Client: The target is a DUF3127 domain-containing protein.

Target sequence: MSLEMKGKLVKVLDLQSGTSKAGKQWVKQSFVIDTGGQYNSELCFNLFGQDKVDLLRDVTIGDEVTVLFNLSSREYKGNYYTSADAWKFKQSKEEKLDSFDNAFGDESPF

Starting antibody Fv: VH: EVQLQQSGAELVKPGASVKLSCTASGFNFTEYSVHWVKQRPEQGLEWIGRIDLEDGRIRYDPKFQGKATITADTSSNSAYLQVSSLTSEDTAVYYCARNKKKSYIMHYWGQGTSVTVSS VL: DIQMTQTTSSLSASLGDRVTISCRASQDVYKVLNWYQQKPDGTVKLLIYYTILLQSGVPSRFSGSGSGTDYSLTISNLEQEDVATYFCQQEVQPTFTFGGGTKLEIK

Predicted starting complex, target first:
């Protein structure tokens, strides 16, 4: 079950990267959307890994986006820290018209 | 190993079109993207566009829309670049490049195809 | 669209030198910046991606740095095989753009 949130992309944070002790390279990039809510209307999402970070290449600051994400929490010394990890932007592309509607005498819904 | 073999040099007349090929070996073509890059000596490298073979999506630099057409044939592991209405400004070396896995970073490059438009 | 500028088009240095090649973006690229090497025979190789990550097989004498609009490629012990033209490239927008290139020669 996917979570989603709609908002305006307002900030992109610097890409972070490095090499683990095992020699594995990692990348992370975060971004912020403004949901337009009355209180604390900005949400920061994390993108982990190259395939997730690349999702940002198709969006620009100012775009309306719908973010698909997962929530998780990590406990440390009695406190829980929640992160929102984005995995997709929902696309709102133009839909193709059904070209055979006229051929089958389709009903008008008006 | 991963290889991108590009078609041979072209000598063409102004106003004609040319279709360049880039044939992949050593990997599953449909999991990747192929980029096309133009190089004139005085202008350096220019990104033309890419085709994402997972979903068939094509992106162009606006400067090349209408001028360049990118296609692919997954059954032959080939991507193509067609450049139309050729002028002397189209004289260049054209490269294809494949991304790094799960990215759009241009990692593997073909050897380039020289196109000369002679008036 | 984002313009990438390498103001130094040609650079001459001696074997063993430390060489720095600069790249400036017309706007923030959020460290999403790559470096390529083009040898005189036309062969193009990825050197560094995402500002600092070294591509497998690239010698450790190559390194990258930068943030915001200003980025650099450094070669810490110049060798003869480093004769090439070096290009920066941004990947932050749907349209990718390259710097004009910096040709490195050895005296």
């Amino acid at each position: 079950m996917s979570l989603e949130m709609k908002g305006k992309l307002v900030k992109v944070l610097d890409l972070q990267s490095g090499t683990s002790k095992a020699g594995k390279q990692w990348v992370k990039q975060s971004f912020v959307i403004d949901t337009g809510g009355q209180y604390n209307s900005e949400l920061c999402f994390n993108l982990f890994g190259q395939d997730k970070v690349d999702l940002l290449r198709d969006v620009t600051i100012g775009d309306e986006v719908t973010v698909l994400f997962n929530l998780s929490s990590r406990e440390y010394k009695g406190n829980y820290y929640t992160s929102a990890d984005a995995w997709k932007f929902k696309q709102s592309k133009e839909e193709k018209l059904d070209s055979f509607d006229n051929a089958f005498g389709d009903e008008s819904p008006f | 190993e991963v290889q991108l073999q590009q078609s041979g040099a072209e000598l063409v007349k102004p106003g004609a079109s040319v279709k360049l090929s880039c044939t992949a070996s050593g990997f599953n073509f449909t999991e990747y993207s192929v980029h096309w890059v133009k190089q004139r000596p005085e202008q350096g490298l220019e990104w033309i566009g890419r085709i994402d073979l997972e979903d068939g999506r094509i992106r162009y630099d606006p400067k090349f829309q209408g001028k360049a057409t990118i296609t692919a044939d997954t059954s032959s592991n080939s991507a193509y670049l067609q450049v139309s209405s050729l002028t002397s400004e189209d004289t260049a070396v054209y490269y294809c490049a494949r991304n790094k896995k799960k990215s759009y970073i241009m990692h593997y490059w073909g050897q380039g195809t020289s196109v000369t438009v002679s008036s | 669209d984002i313009q990438m500028t390498q103001t130094t088009s040609s650079l001459s240095a001696s074997l063993g030198d430390r060489v720095t090649i600069s790249c400036r973006a017309s706007q923030d690229v959020y460290k999403v910046l790559n470096w390529y090497q083009q040898k005189p025979d036309g062969t193009v190789k990825l050197l560094i991606y995402y500002t600092i990550l070294l591509q497998s097989g690239v010698p450790s004498r190559f390194s990258g740095s930068g943030s915001g609009t200003d980025y650099s490629l450094t070669i810490s012990n110049l060798e003869q095989e480093d004769v090439a033209t070096y290009f920066c490239q941004q990947e932050v927008q749907p349209t990718f753009t390259f710097g004009g290139g910096t040709k490195l020669e050895i005296k």

Consultant: All the structures and binding effects discussed here are computed predictions, with no experiment behind them.

Client: With each chain numbered sequentially, what comes of HC D55→E and LC Y30→V?

Consultant: That variant is expected to be a stronger binder and becomes the running best. LC Y30 rests against target V12, whereas the valine also meets L13 and D14, keeping the backbone hydrogen bond to L15. A compact side chain may fit this stretch well, but the pair leaves the credit uncertain. HC position 55 has no steady contact either way. The pose shifts, and HC K102 loses its backbone bond to target D51.

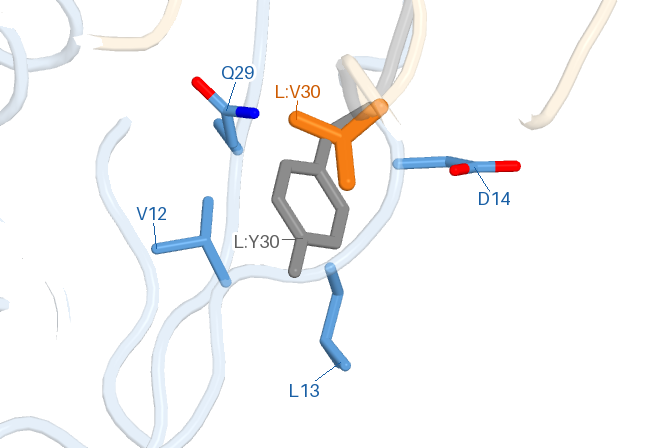
LC Y30→V near target V12, L13 and D14, with the old binder overlaid on the new pose, the old side chain gray, the new one orange and target residues blue. Throughout, dashed lines are the polar contacts of just the one model drawn; the description keeps to bonds found in a majority of the models.

Client: What about HC R50→I with HC S103→L?

Consultant: A far weaker binder is expected, so neither is kept. HC R50 forms a salt bridge with target D58, and HC S103 sits against target Q50. Losing the charge pair or crowding the serine's site could be responsible, but the variant has no reliable pose to interpret.

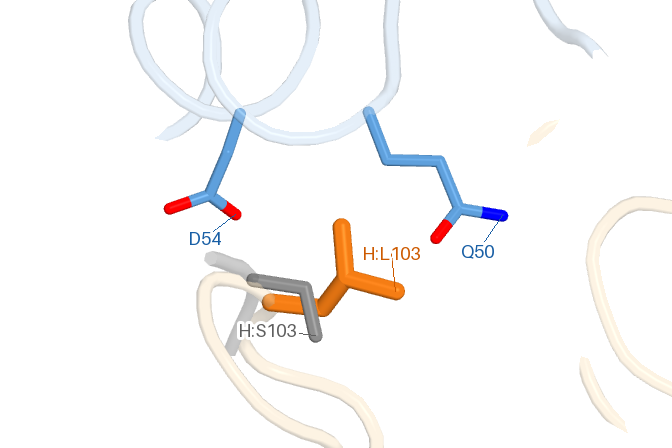
HC S103→L beside target Q50 and D54.

Client: And HC R57→I with LC E91→I?

Consultant: This is expected to be a stronger binder, and both substitutions carry forward. LC E91, in CDR-L3, pairs with target R57 but lies near the negative D54. Isoleucine keeps the packing and backbone hydrogen bond to target R57 while plausibly relieving that repulsion. HC position 57 gives up a salt bridge to target D58, against which HC Y104 now settles.

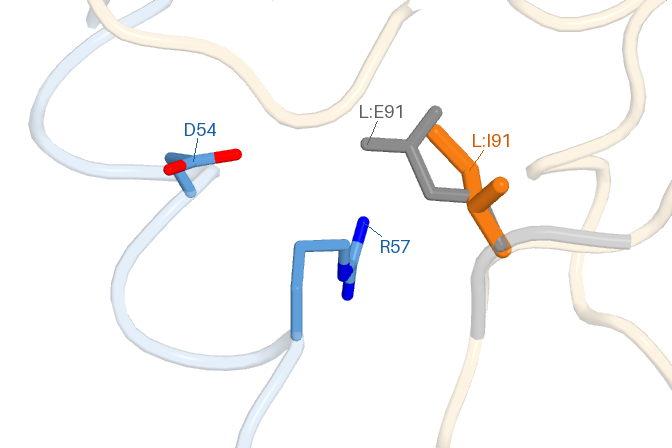
LC E91→I with target D54 and R57.

Client: How do HC Y104→N and LC I52→S fare?

Consultant: Predicted binding is about the same, and the running best stands. HC Y104, in CDR-H3, lies across target D54, R57 and D58 and hydrogen-bonds to both aspartates; asparagine retains only the R57 contact. In the shifted pose, a new salt bridge from HC D52 to target R57 may compensate. LC position 52 only grazes target S17 in either form.

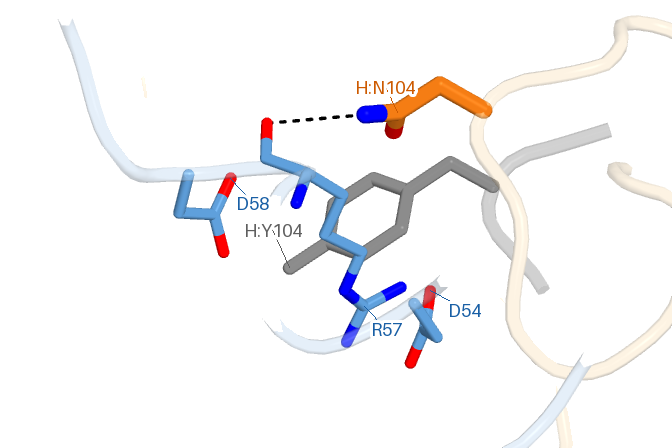
HC Y104→N alongside target D54, R57 and D58.

Client: Suppose the substitutions are HC G56→E and LC Y50→V.

Consultant: Expect a comparable binder, so neither is adopted. LC Y50, in CDR-L2, touches target L15, V27 and Q50 and hydrogen-bonds to Q50, while valine reaches only L15. New contacts may offset that loss: HC I105 meets target Q50, and HC position 56 goes from skimming target S99 to resting on F100.

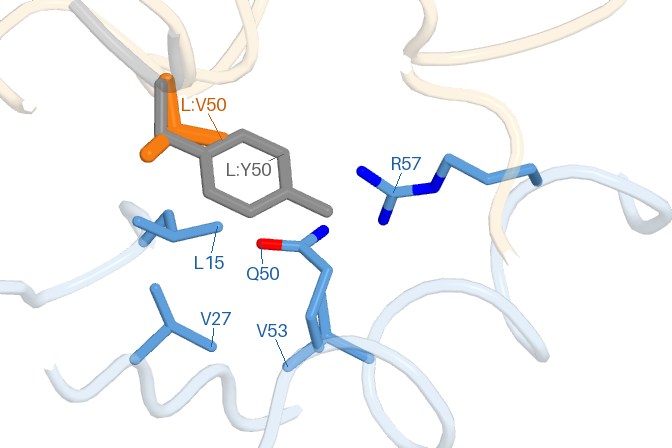
LC Y50→V among target L15, V27 and Q50.

Client: What do HC I58→R and LC L53→V do?

Consultant: They leave expected binding essentially unchanged and are set aside. The arginine keeps isoleucine's contact with target A103, adds D101 and bonds to the backbone of N102. The shorter valine keeps target Q25 but loses S17 and G18, and the hydrogen bonds from LC Y49 and LC L54 to Q25 disappear. Gains and losses may cancel.

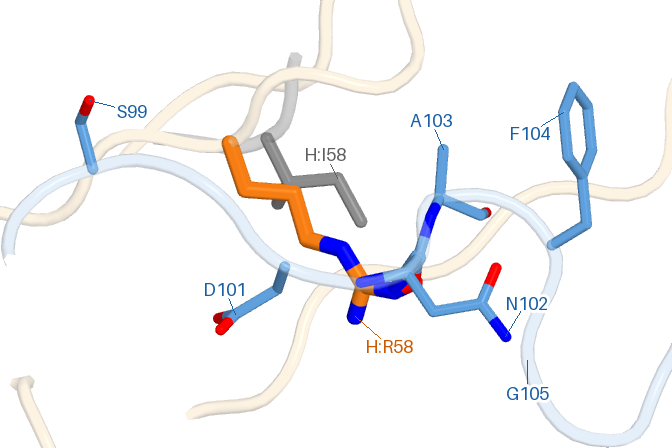
HC I58→R near target D101, N102 and A103.

Client: How about HC Y104→T with LC Y50→R?

Consultant: That variant is expected to be a much weaker binder and is dropped. HC T104 bonds to target D54 but loses the tyrosine's reach to R57 and D58. LC R50 gains a salt bridge to target D54 while giving up packing against V27 and Q50. The polar contacts seem unable to replace both aromatic rings at once.

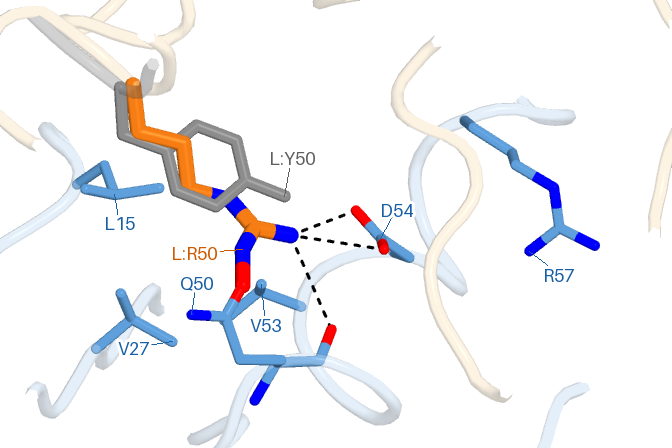
LC Y50→R with target L15, V27, Q50 and D54.

Client: And HC R59→Y with LC Y50→N?

Consultant: The prediction is a weaker binder, so the running best holds. LC N50 keeps target L15 and the hydrogen bond to Q50, but loses the ring's packing against V27 and Q50. HC Y59 leans on target D58, which the arginine only brushes. The pose also shifts HC D52 close to that aspartate, and their like charges may contribute to the loss.

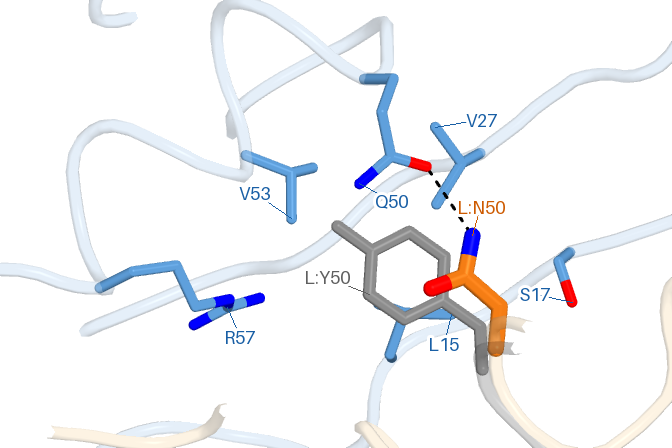
LC Y50→N beside target L15, V27 and Q50.

Client: What happens with LC V30→Y and LC L54→M?

Consultant: An equivalent binder is expected, and neither substitution is kept. The restored tyrosine loses target D14 but holds V12, L13 and the backbone bond to L15 as the pose shifts. LC position 54 keeps its backbone bond to target Q25. Such bonds can survive a change of side chain, which may explain the tolerance, and valine at LC position 30 looks dispensable.

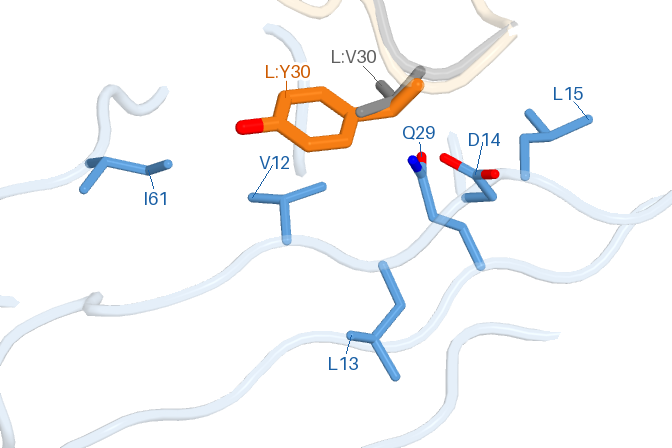
LC V30→Y along target V12, L13, D14 and L15.

Client: What if HC K102→Y accompanies LC Y50→N?

Consultant: Together they give what is expected to be a stronger binder, the new running best. HC K102 rests on target D51, whereas the tyrosine only skims Q50, D51 and D54. LC N50 again keeps L15 and the Q50 hydrogen bond on the target, with less packing than tyrosine. These contacts do not explain the gain.

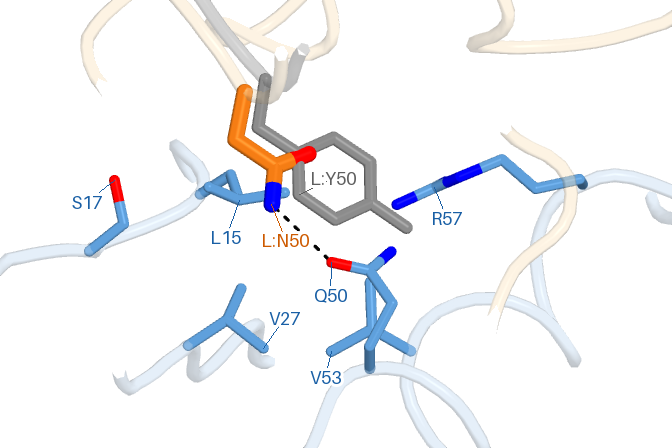
LC Y50→N amid target L15, V27, Q50 and V53.

Client: How do HC E55→D and HC I105→V compare?

Consultant: This variant is expected to be a weaker binder, so HC E55 and HC I105 stay. The faint contact at HC position 55 moves from target S99 to F100, and HC position 105 grazes target Q50 either way. Both side chains shorten and the pose moves, but no clear cause emerges.

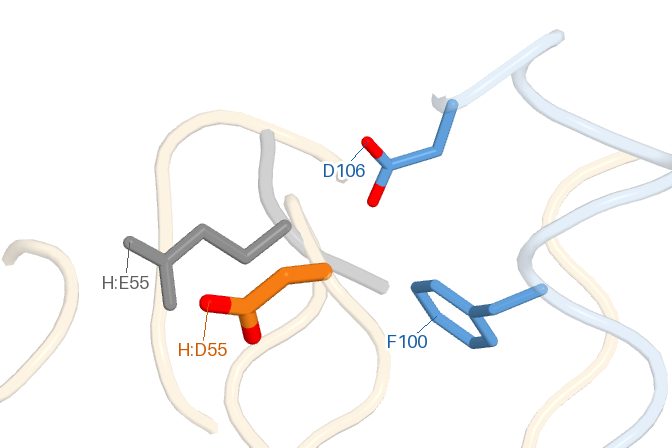
HC E55→D near target F100 and D106.

Client: What about HC Y104→R with LC K31→N?

Consultant: Expect a weaker binder; neither is retained. HC R104 forms a salt bridge with target D54 and bonds to the backbone of V53, but loses the tyrosine's hold on D58. LC position 31 trades target D14 for L15. The shifted pose takes LC V32 off target R57 and brings HC R50 near that same positive residue, both plausibly costly.

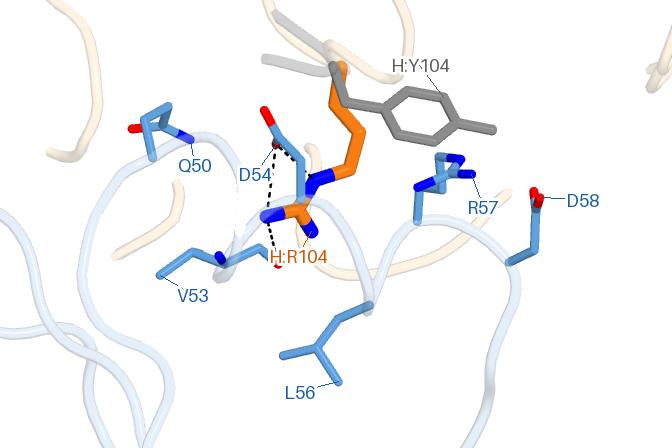
HC Y104→R with target V53, D54, R57 and D58.

Client: And HC Y104→R paired with HC L53→I?

Consultant: It too is expected to be a weaker binder and is discarded. HC position 53 has no steady contact before or after, which points toward the arginine. Again the target D58 contact goes, LC V32 leaves target R57 and HC R50 approaches it. A new salt bridge from HC D52 to target R57 apparently falls short here.

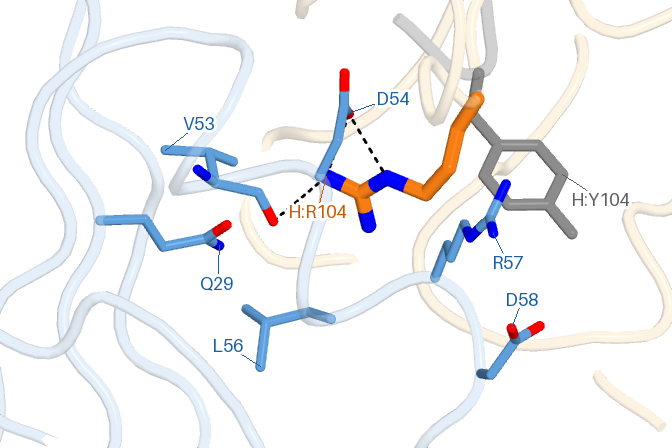
HC Y104→R against target V53, D54, R57 and D58.

Client: What does HC Y104→R do alongside LC N50→Y?

Consultant: Expected binding is level with the running best, which stays. The arginine makes much the same trade, though it now keeps the backbone bond to target D54. LC Y50 regains the packing against target V27 and Q50 that asparagine lacks, perhaps offsetting the arginine's cost.

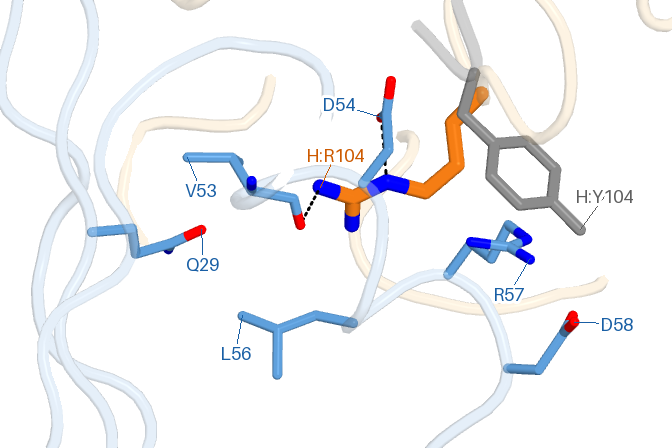
HC Y104→R beside target V53, D54, R57 and D58.

Client: And LC N50→Y with LC V92→N?

Consultant: A stronger binder is expected, and this becomes the running best. In a shifted pose, LC Y50 adds target V53 and R57 to its L15 contact and hydrogen-bonds to D54 instead of Q50. HC K100 gains a salt bridge to target D51, while LC Y49 and LC I52 settle against target Q50 and S17. LC position 92 makes only glancing contacts either way, though it could influence the pose.

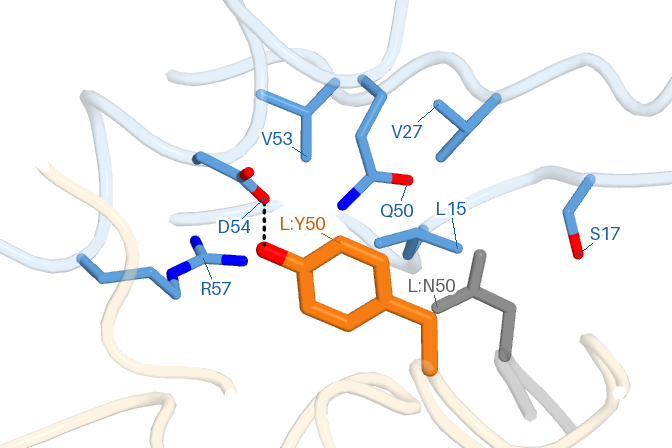
LC N50→Y among target L15, V53, D54 and R57.

Client: What comes of LC V32→W with LC Y49→T?

Consultant: That variant is expected to be a far weaker binder, and both are rejected. LC V32 nestles against target L15 and R57, where tryptophan may be too bulky. LC Y49, a framework residue, bonds to target Q25 and touches Q50, probably beyond threonine's reach. With no dependable pose for the variant, both explanations are tentative.

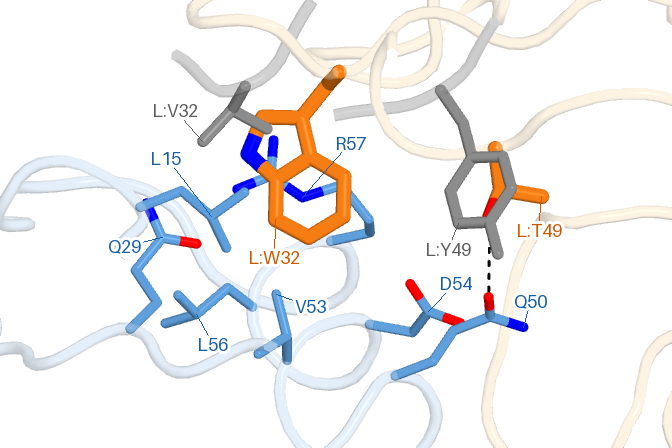
LC V32→W and LC Y49→T with target L15, Q50 and R57.

Client: Which design is best overall?

Consultant: The one carrying HC D55→E, R57→I and K102→Y with LC Y30→V, E91→I and V92→N, and its original LC Y50 restored. It is expected to be a far stronger binder than the start, and its interface is modelled with confidence.

Final design: VH: EVQLQQSGAELVKPGASVKLSCTASGFNFTEYSVHWVKQRPEQGLEWIGRIDLEEGIIRYDPKFQGKATITADTSSNSAYLQVSSLTSEDTAVYYCARNKKYSYIMHYWGQGTSVTVSS VL: DIQMTQTTSSLSASLGDRVTISCRASQDVVKVLNWYQQKPDGTVKLLIYYTILLQSGVPSRFSGSGSGTDYSLTISNLEQEDVATYFCQQINQPTFTFGGGTKLEIK

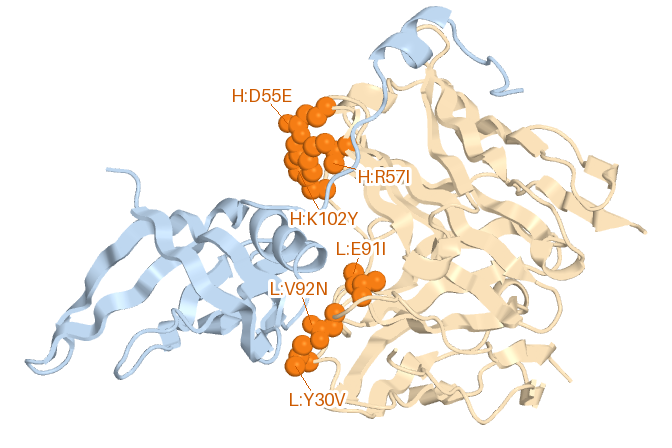
The final complex, with the target pale blue, the binder pale orange and side chains that differ from the start as orange spheres.

Client: So what does this target want from a binder?

Consultant: The predictions favor positive charges facing the acidic residues of its helical stretch: HC R50 and HC R59 at target D58, and HC K100 at target D51. Around target R57 they favor uncharged packing from HC Y104, LC Y50, LC V32 and LC I91, with the tyrosines also hydrogen-bonding to the neighboring aspartates. LC position 50 accepts smaller residues in some combinations, whereas no variant replacing HC Y104 improves predicted binding.

Beyond that stretch, LC position 30, as valine or tyrosine, supplies a backbone bond to target L15. LC Y49, L53 and L54 hold target Q25, and LC Q93 and P94 cover the target loop at T60 and I61.

The predictions argue against an acidic side chain near target D54, arginine at HC position 104, and removing HC Y104 and LC Y50 together. Losing HC R50 or LC Y49, or enlarging HC S103 or LC V32, also looks risky, although those substitutions come in pairs and their individual effects remain uncertain.